Interviewer: The starting design is a 77-residue minibinder against a DUF1883 domain-containing protein from Amycolatopsis.

The target is: MEASVFDLGKVRRDAVVTIRLDAMANVRLLTAVNFQAYRRRQYYRMHGGVATAPMFKIHIPANAHWFLVIDVEGLEARPLRPRVSVEPEAAVTTRGPGAPR

The starting binder is: SNAGGGKSYEPFTKDNTDEELYEIVKDDIAEDLAEDGIDLDKVEVEFTFINPNTLVAKVITPSGEIIYYVFRSEEEQ

Structure prediction before any mutation:
């Protein structure tokens, strides 16, 4: 399964990201700089970790442009349809194998 | 922080001890943590390979914050 990428845009510290999951997945919360390093196969810093269904919440640790990457690398691969919301931010953009509605 | 500076690492494998892995990556982690005012000597570090070429360092800070550093030993594209 390929990674699901969500462009959260500029998000304030202490905003809450809620991720709804159908199965265990890696949740990678990355600043834009670390997202580029991730894409380039360079070392990078992330927040998050292994999340279990049905829901995982994470606070934004700093004001930045954030990306959220959800994948099953190193886990039992299962179909995922992650749903992401940001409070108080309302808009979330998917990337990569993004899903139209 | 400013992780992701385009570095390539010496080869590492699951046959390396945790002490060897630590020696390979500690300077990069220390530099990044220092930008946040966190002393590497005060954190806990756990290593996991998620595949043969990908090392994850889980860092637990004194405040209980968890930070992950992901290292690859592949050539850059």
């Amino acid at each position: 399964m390929e990674a699901s990428v969500f462009d959260l845009g500029k998000v304030r510290r202490d905003a809450v990201v809620t991720i709804r999951l159908d199965a265990m997945a890696n949740v990678r919360l990355l600043t834009a700089v670390n997202f580029q390093a991730y894409r380039r196969r360079q070392y990078y810093r992330m927040h998050g970790g292994v999340a279990t269904a049905p829901m995982f919440k994470i606070h934004i640790p700093a004001n930045a442009h954030w990306f959220l990457v959800i994948d099953v690398e190193g886990l039992e691969a299962r179909p995922l349809r992650p749903r992401v919301s940001v409070e108080p931010e309302a808009a979330v953009t998917t990337r990569g194998p993004g899903a139209p509605r | 922080s400013n992780a992701g500076g385009g570095k390539s690492y010496e080869p590492f494998t699951k046959d390396n001890t945790d002490e060897e892995l630590y020696e390979i990556v500690k300077d990069d982690i220390a530099e990044d943590l220092a930008e946040d005012g966190i002393d590497l000597d005060k954190v806990e570090v756990e290593f996991t390979f998620i595949n043969p070429n990908t090392l994850v360092a889980k860092v637990i800070t004194p405040s209980g914050e968890i930070i992950y550093y992901v290292f690859r030993s592949e050539e850059e594209q």

How does it sit?

Designer: The structures and every verdict on binding here come from computation, not experiment. The binder's third strand pairs with a target strand, with backbone hydrogen bonds from binder Tyr68 and Val70 to target Met46 and Tyr44, respectively. Target Arg45 forms salt bridges with Asp32 and Asp36 on the binder's first helix and rests against binder Ile67 and Tyr69. Binder Tyr9, Asp28 and Phe71 gather around target Tyr43, while the binder's first strand meets target Glu73.

Interviewer: What happens with G4N and K7F together?

Designer: By the model, this variant is about as likely to bind as the start, which remains the running best. Both positions lie in the binder's N-terminal loop. Asn4, like the glycine, only grazes the target around Tyr43, and Phe7 gives up the lysine's faint contact with that ring.

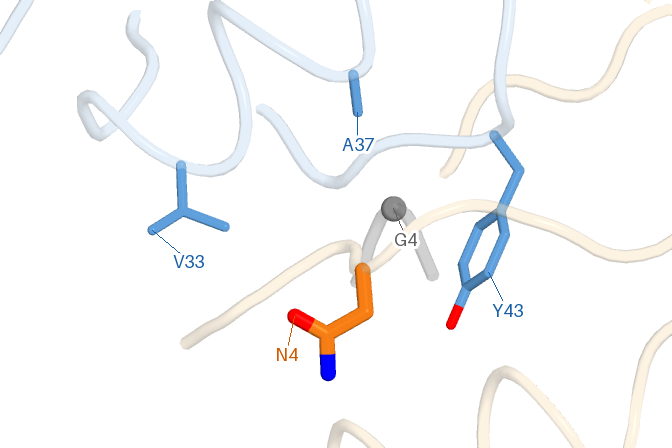
G4N near target Val33, Ala37 and Tyr43, with the old side chain gray, the new one orange and target residues blue. Throughout, dashed lines are the polar contacts of just the one model drawn; the text goes by what most predictions agree on, which may be fewer bonds.

Interviewer: And G4S alone?

Designer: The modelled likelihood of binding is essentially unchanged, so the start stays. Binder Gly4 brushes target Asn34, Ala37, Tyr43 and Tyr44, whereas serine finds no lasting contact. Those light touches seem to contribute little.

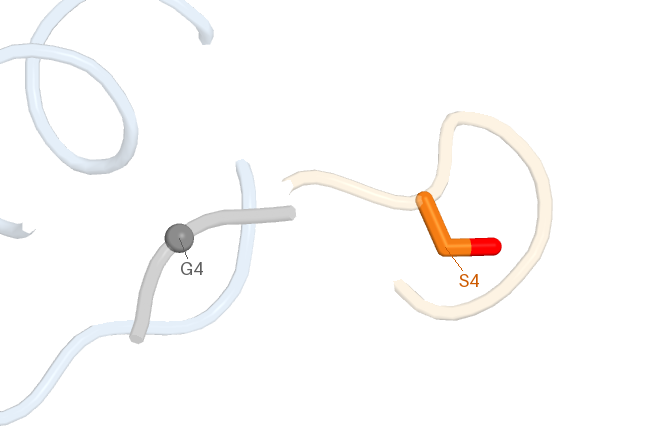
G4S, with the old binder laid onto the new pose and no target residue close enough to draw.

Interviewer: What about I66R with I67Q?

Designer: That variant is far less likely to bind, by the model. On the binder's pairing strand, Ile66 skims target His47 and Ile67 lies against target Arg45. With both polar replacements, the binder cannot be placed reliably. Losing two nonpolar, strand-favoring side chains may be the reason, though their effects cannot be separated.

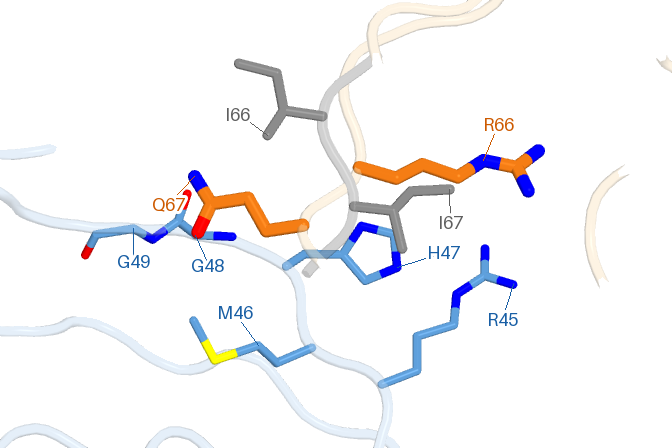
I66R and I67Q laid onto the earlier design's pose, beside target Arg45 through Gly49.

Interviewer: How do G4M and V70M fare?

Designer: The model makes binding far less likely. Binder Val70 hydrogen-bonds through its backbone to target Tyr44 and nestles against it, but the variant has no dependable pose. Since the loop position tolerates serine, I suspect the loss of valine, whose branched shape suits a strand.

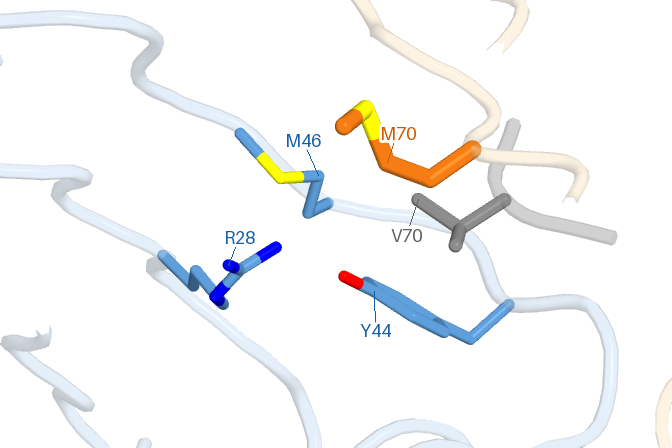
V70M with target Arg28, Tyr44 and Met46.

Interviewer: What does N51K do?

Designer: It makes the design more likely to bind, by the model, and this becomes the running best. Asn51, on the binder's first strand, hydrogen-bonds to target Glu73, while lysine holds no consistent contact. The contacts do not explain the gain, although a positive charge near that glutamate could help.

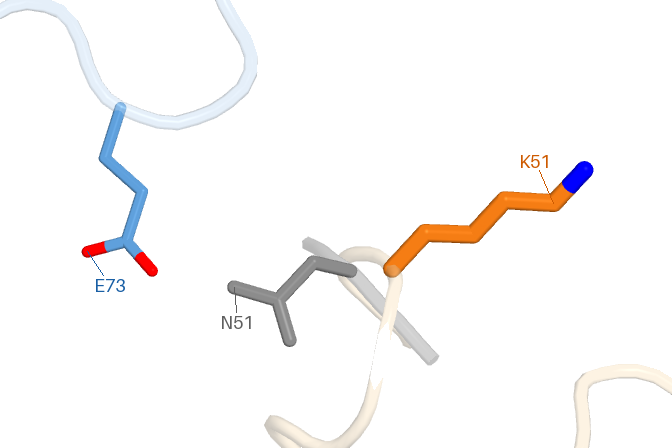
N51K beside target Glu73.

Interviewer: With Lys51 in place, what about G5L?

Designer: Predicted binding is less likely, so glycine stays. In the binder's loop, Gly5 grazes target Gln42 and Tyr43; leucine lightly reaches Val33, Asn34, Ala37 and Tyr43. Binder Tyr69 gains a hydrogen bond to target Arg45, but binder Asp28 stops resting on target Tyr43, a shift that may account for the cost.

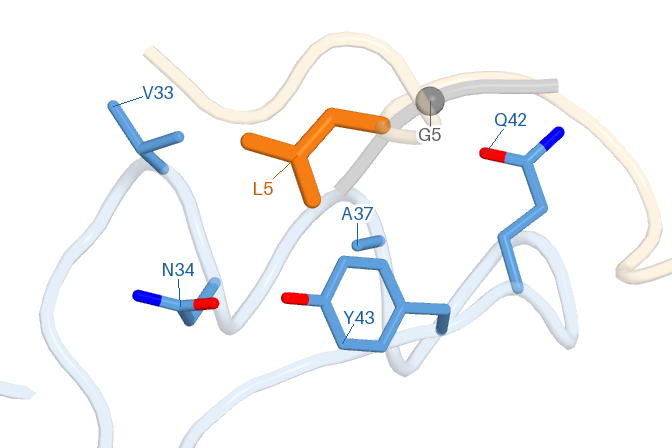
G5L among target Val33, Asn34, Ala37, Gln42 and Tyr43.

Interviewer: And D32R with Y68W?

Designer: This variant is less likely to bind than the running best, by the model. Binder Arg32 trades the aspartate's salt bridge with target Arg45 for a backbone hydrogen bond, and leans on target Tyr43. Binder Trp68 keeps the strand pairing and adds a hydrogen bond to the backbone of target Gly48, while binder Tyr69 gains one to Arg45. Reversing the charge beside that arginine may outweigh these additions.

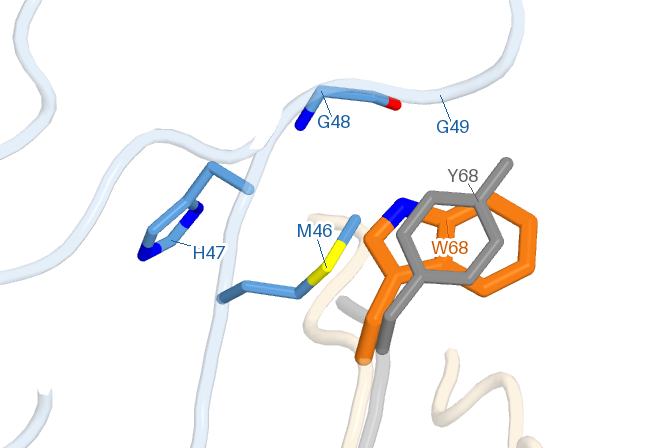
Y68W alongside target Met46, His47, Gly48 and Gly49.

Interviewer: What comes of G5N and I67Y?

Designer: Binding becomes far less likely in the model, and no trustworthy pose emerges. Binder Gly5 has only glancing contacts, whereas Ile67 supports target Arg45. A bulky tyrosine might crowd that arginine, but the loop mutation could also contribute.

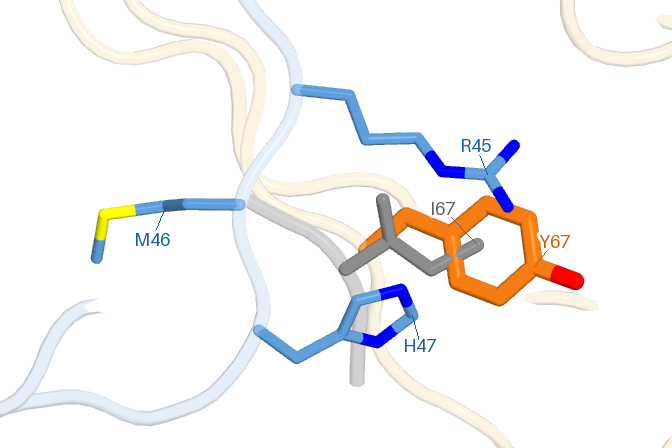
I67Y with target Arg45, Met46 and His47.

Interviewer: How about N2H with D36Y?

Designer: The model rates it far less likely to bind. In the running best, loop residue Asn2 sits against target Val33 and Asp36 pairs with target Arg45. The variant's placement is uncertain, plausibly because tyrosine cannot supply the negative charge.

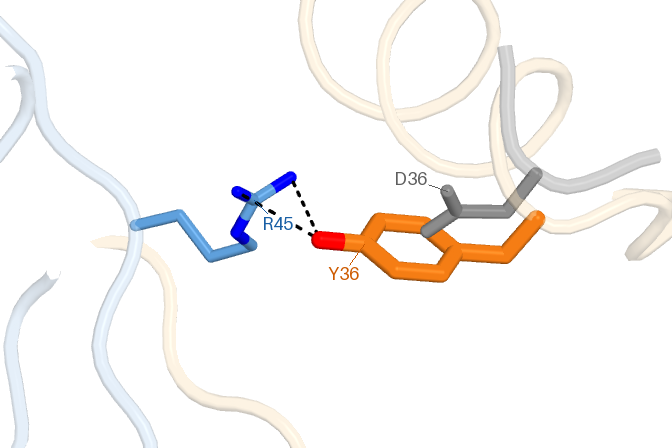
D36Y beside target Arg45.

Interviewer: And D36Q with T54N?

Designer: It too is far less likely to bind, by the model, and lacks a reliable pose. Thr54, on the binder's second strand, only skims target Glu73. Glutamine at binder position 36 can hydrogen-bond but is neutral, so suspicion again falls on losing the salt bridge to target Arg45.

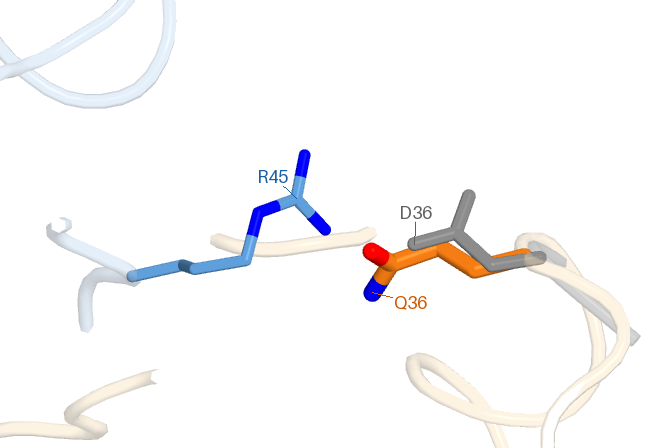
D36Q beside target Arg45.

Interviewer: What happens with D28P and I50L?

Designer: Together they make binding more likely, by the model, and join Lys51 in the running best. Pro28, in the binder's helix, rests on target Tyr43 as aspartate does, but offers the ring a nonpolar surface. On the first strand, Ile50 only brushes target Gly74, while Leu50 settles against Glu73. Binder Lys51 now lies against Glu73 and forms a salt bridge with it, and binder Lys7 gains a backbone hydrogen bond to Tyr43. Either mutation could be responsible.

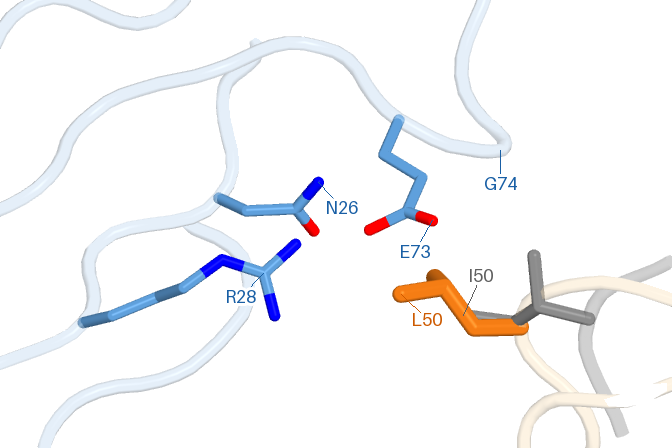
I50L near target Asn26, Arg28, Glu73 and Gly74.

Interviewer: What about I67Y with V70L?

Designer: By the model, that pair leaves the design far less likely to bind. Binder Ile67 contacts target Arg45, and Val70 fits against target Tyr44 and Met46; the variant has no convincing pose. Both mutations add bulk and remove branching next to the backbone, which may disturb the pairing strand.

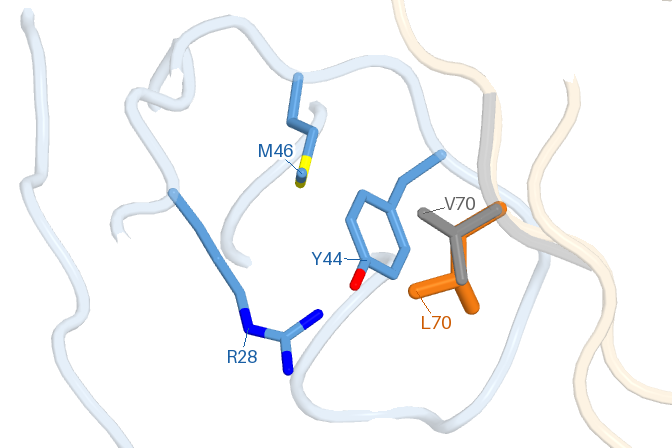
V70L laid onto the earlier design's pose, with target Arg28, Tyr44 and Met46.

Interviewer: And D36N with K51R?

Designer: The modelled chance of binding falls. Binder Arg51 preserves the lysine's packing and salt bridge with target Glu73, but Asn36 keeps only a faint contact with target Arg45. Asparagine is nearly aspartate's shape without its charge, so the missing salt bridge is the likelier cause.

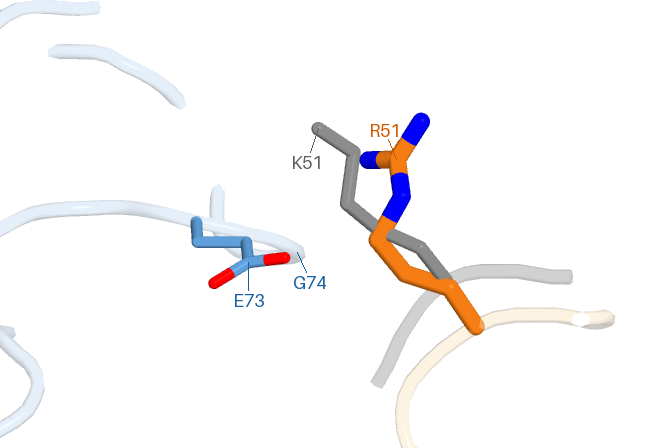
K51R near target Glu73 and Gly74.

Interviewer: What does F71M do?

Designer: This single mutation makes binding far less likely, by the model. Methionine on the binder's third strand still contacts target Tyr43, and binder Tyr69 joins it there, but binder Lys7 loses its backbone hydrogen bond to that residue. Phenylalanine's flat, rigid ring probably supports the tyrosine in a way a flexible chain cannot.

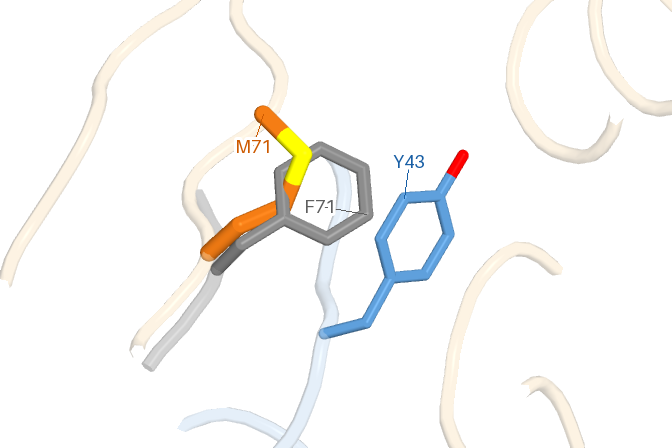
F71M beside target Tyr43.

Interviewer: How do G4L and R72Y fare?

Designer: The model finds this variant more likely to bind, and both mutations enter the running best. Arg72, on the binder's third strand, puts a positive charge close to target Arg41. Tyrosine removes that likely repulsion and lies against target Arg41, Gln42 and Tyr44. Binder Leu4, like the glycine, only grazes the target, so Tyr72 is the more plausible contributor, though no variant isolates it.

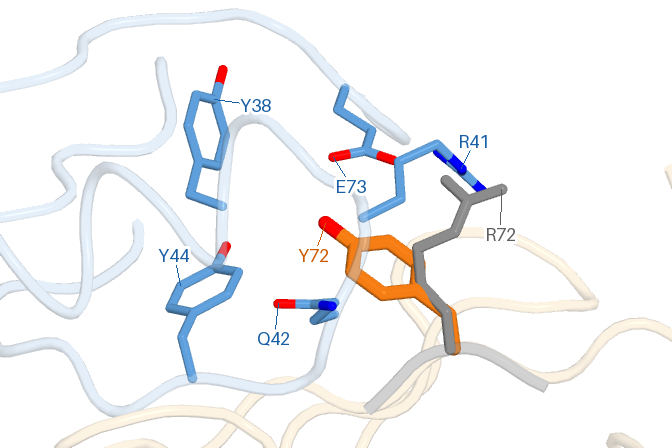
R72Y among target Tyr38, Arg41, Gln42, Tyr44 and Glu73.

Interviewer: What about K7W with L50K?

Designer: It is less likely to bind, by the model. Binder Trp7 retains the lysine's packing and backbone hydrogen bond with target Tyr43. Binder Leu50 lightly touches target Asn26, Arg28, Glu73 and Gly74, whereas Lys50 only brushes the target's Val50, and binder Lys51 stops lying against Glu73. That suggests the cost arises on the first strand.

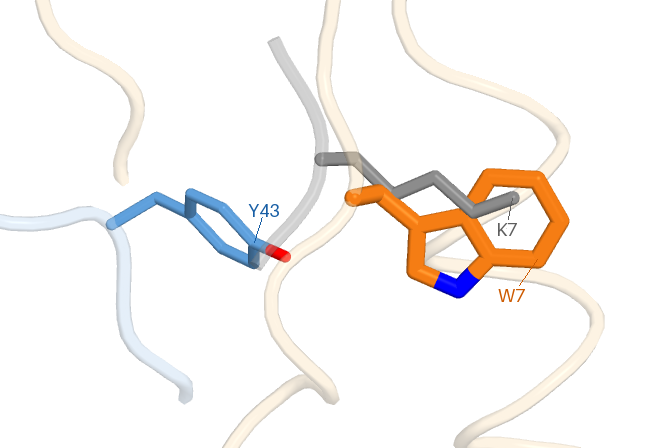
K7W beside target Tyr43.

Interviewer: And G5F?

Designer: The model sees binding as about equally likely, so the running best stands. Binder Phe5 presses against target Tyr43, which glycine only skims, but binder Lys7 loses its own packing there. One contact may simply replace the other.

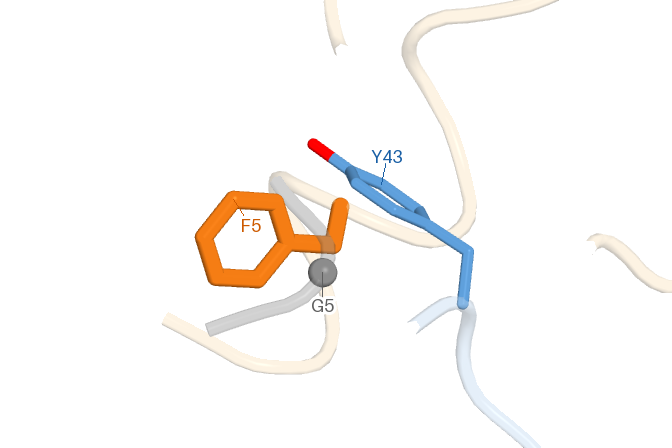
G5F beside target Tyr43.

Interviewer: What does N2S do?

Designer: Binding is less likely, by the model. Binder Asn2 now just grazes target Val33, and serine grazes Tyr43 instead. Binder Lys7 again loses its packing, but G5F tolerates that loss, so the contacts do not fully explain the drop.

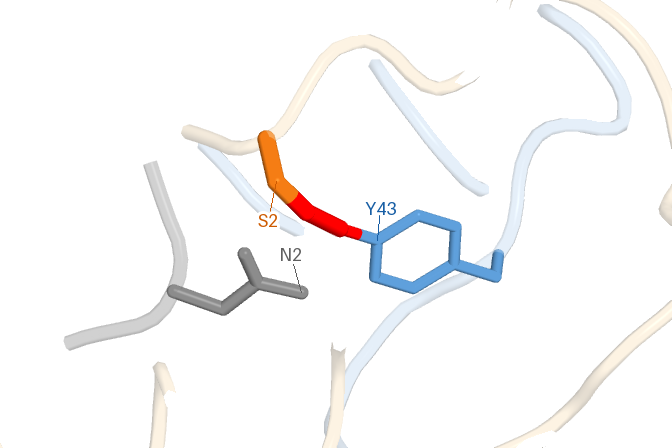
N2S near target Tyr43, with the old binder laid onto the new pose.

Interviewer: Which design comes out best overall?

Designer: The one carrying G4L, D28P, I50L, N51K and R72Y. By the model it is far more likely to bind than the start, and its interface is predicted with confidence.

Its sequence is: SNALGGKSYEPFTKDNTDEELYEIVKDPIAEDLAEDGIDLDKVEVEFTFLKPNTLVAKVITPSGEIIYYVFYSEEEQ

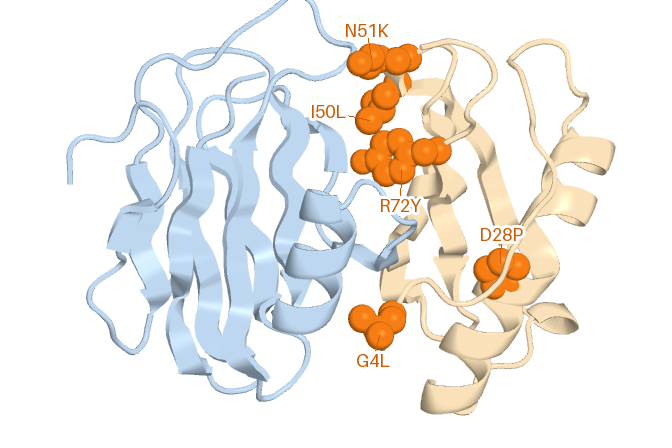
The whole final complex, with the target pale blue, the binder pale orange and side chains that differ from the start as orange spheres.

Interviewer: So what does this target want from a binder?

Designer: The predictions favor a strand that pairs with target Tyr44 and Met46 through binder Val70 and Tyr68, with branched, nonpolar side chains at positions 67 and 70. They favor aspartates at binder positions 32 and 36 facing target Arg45. Every variant changing 32, 36, 67 or 70 fares worse, though always with two mutations at once.

Around target Tyr43, the clearest preference is for aromatic Phe71, accompanied by binder Lys7, Tyr9 and Pro28. At the edges, the predictions favor binder Leu50 and a positive Lys51 near target Glu73, and a neutral aromatic Tyr72 near target Arg41.

They argue against removing the acids beside target Arg45, adding bulk at binder positions 67 and 70, and probably placing positive charges beside the target's arginines. The binder's N-terminal loop accepts several residues at position 4, but G5L and N2S show that even a position with little contact can affect predicted binding.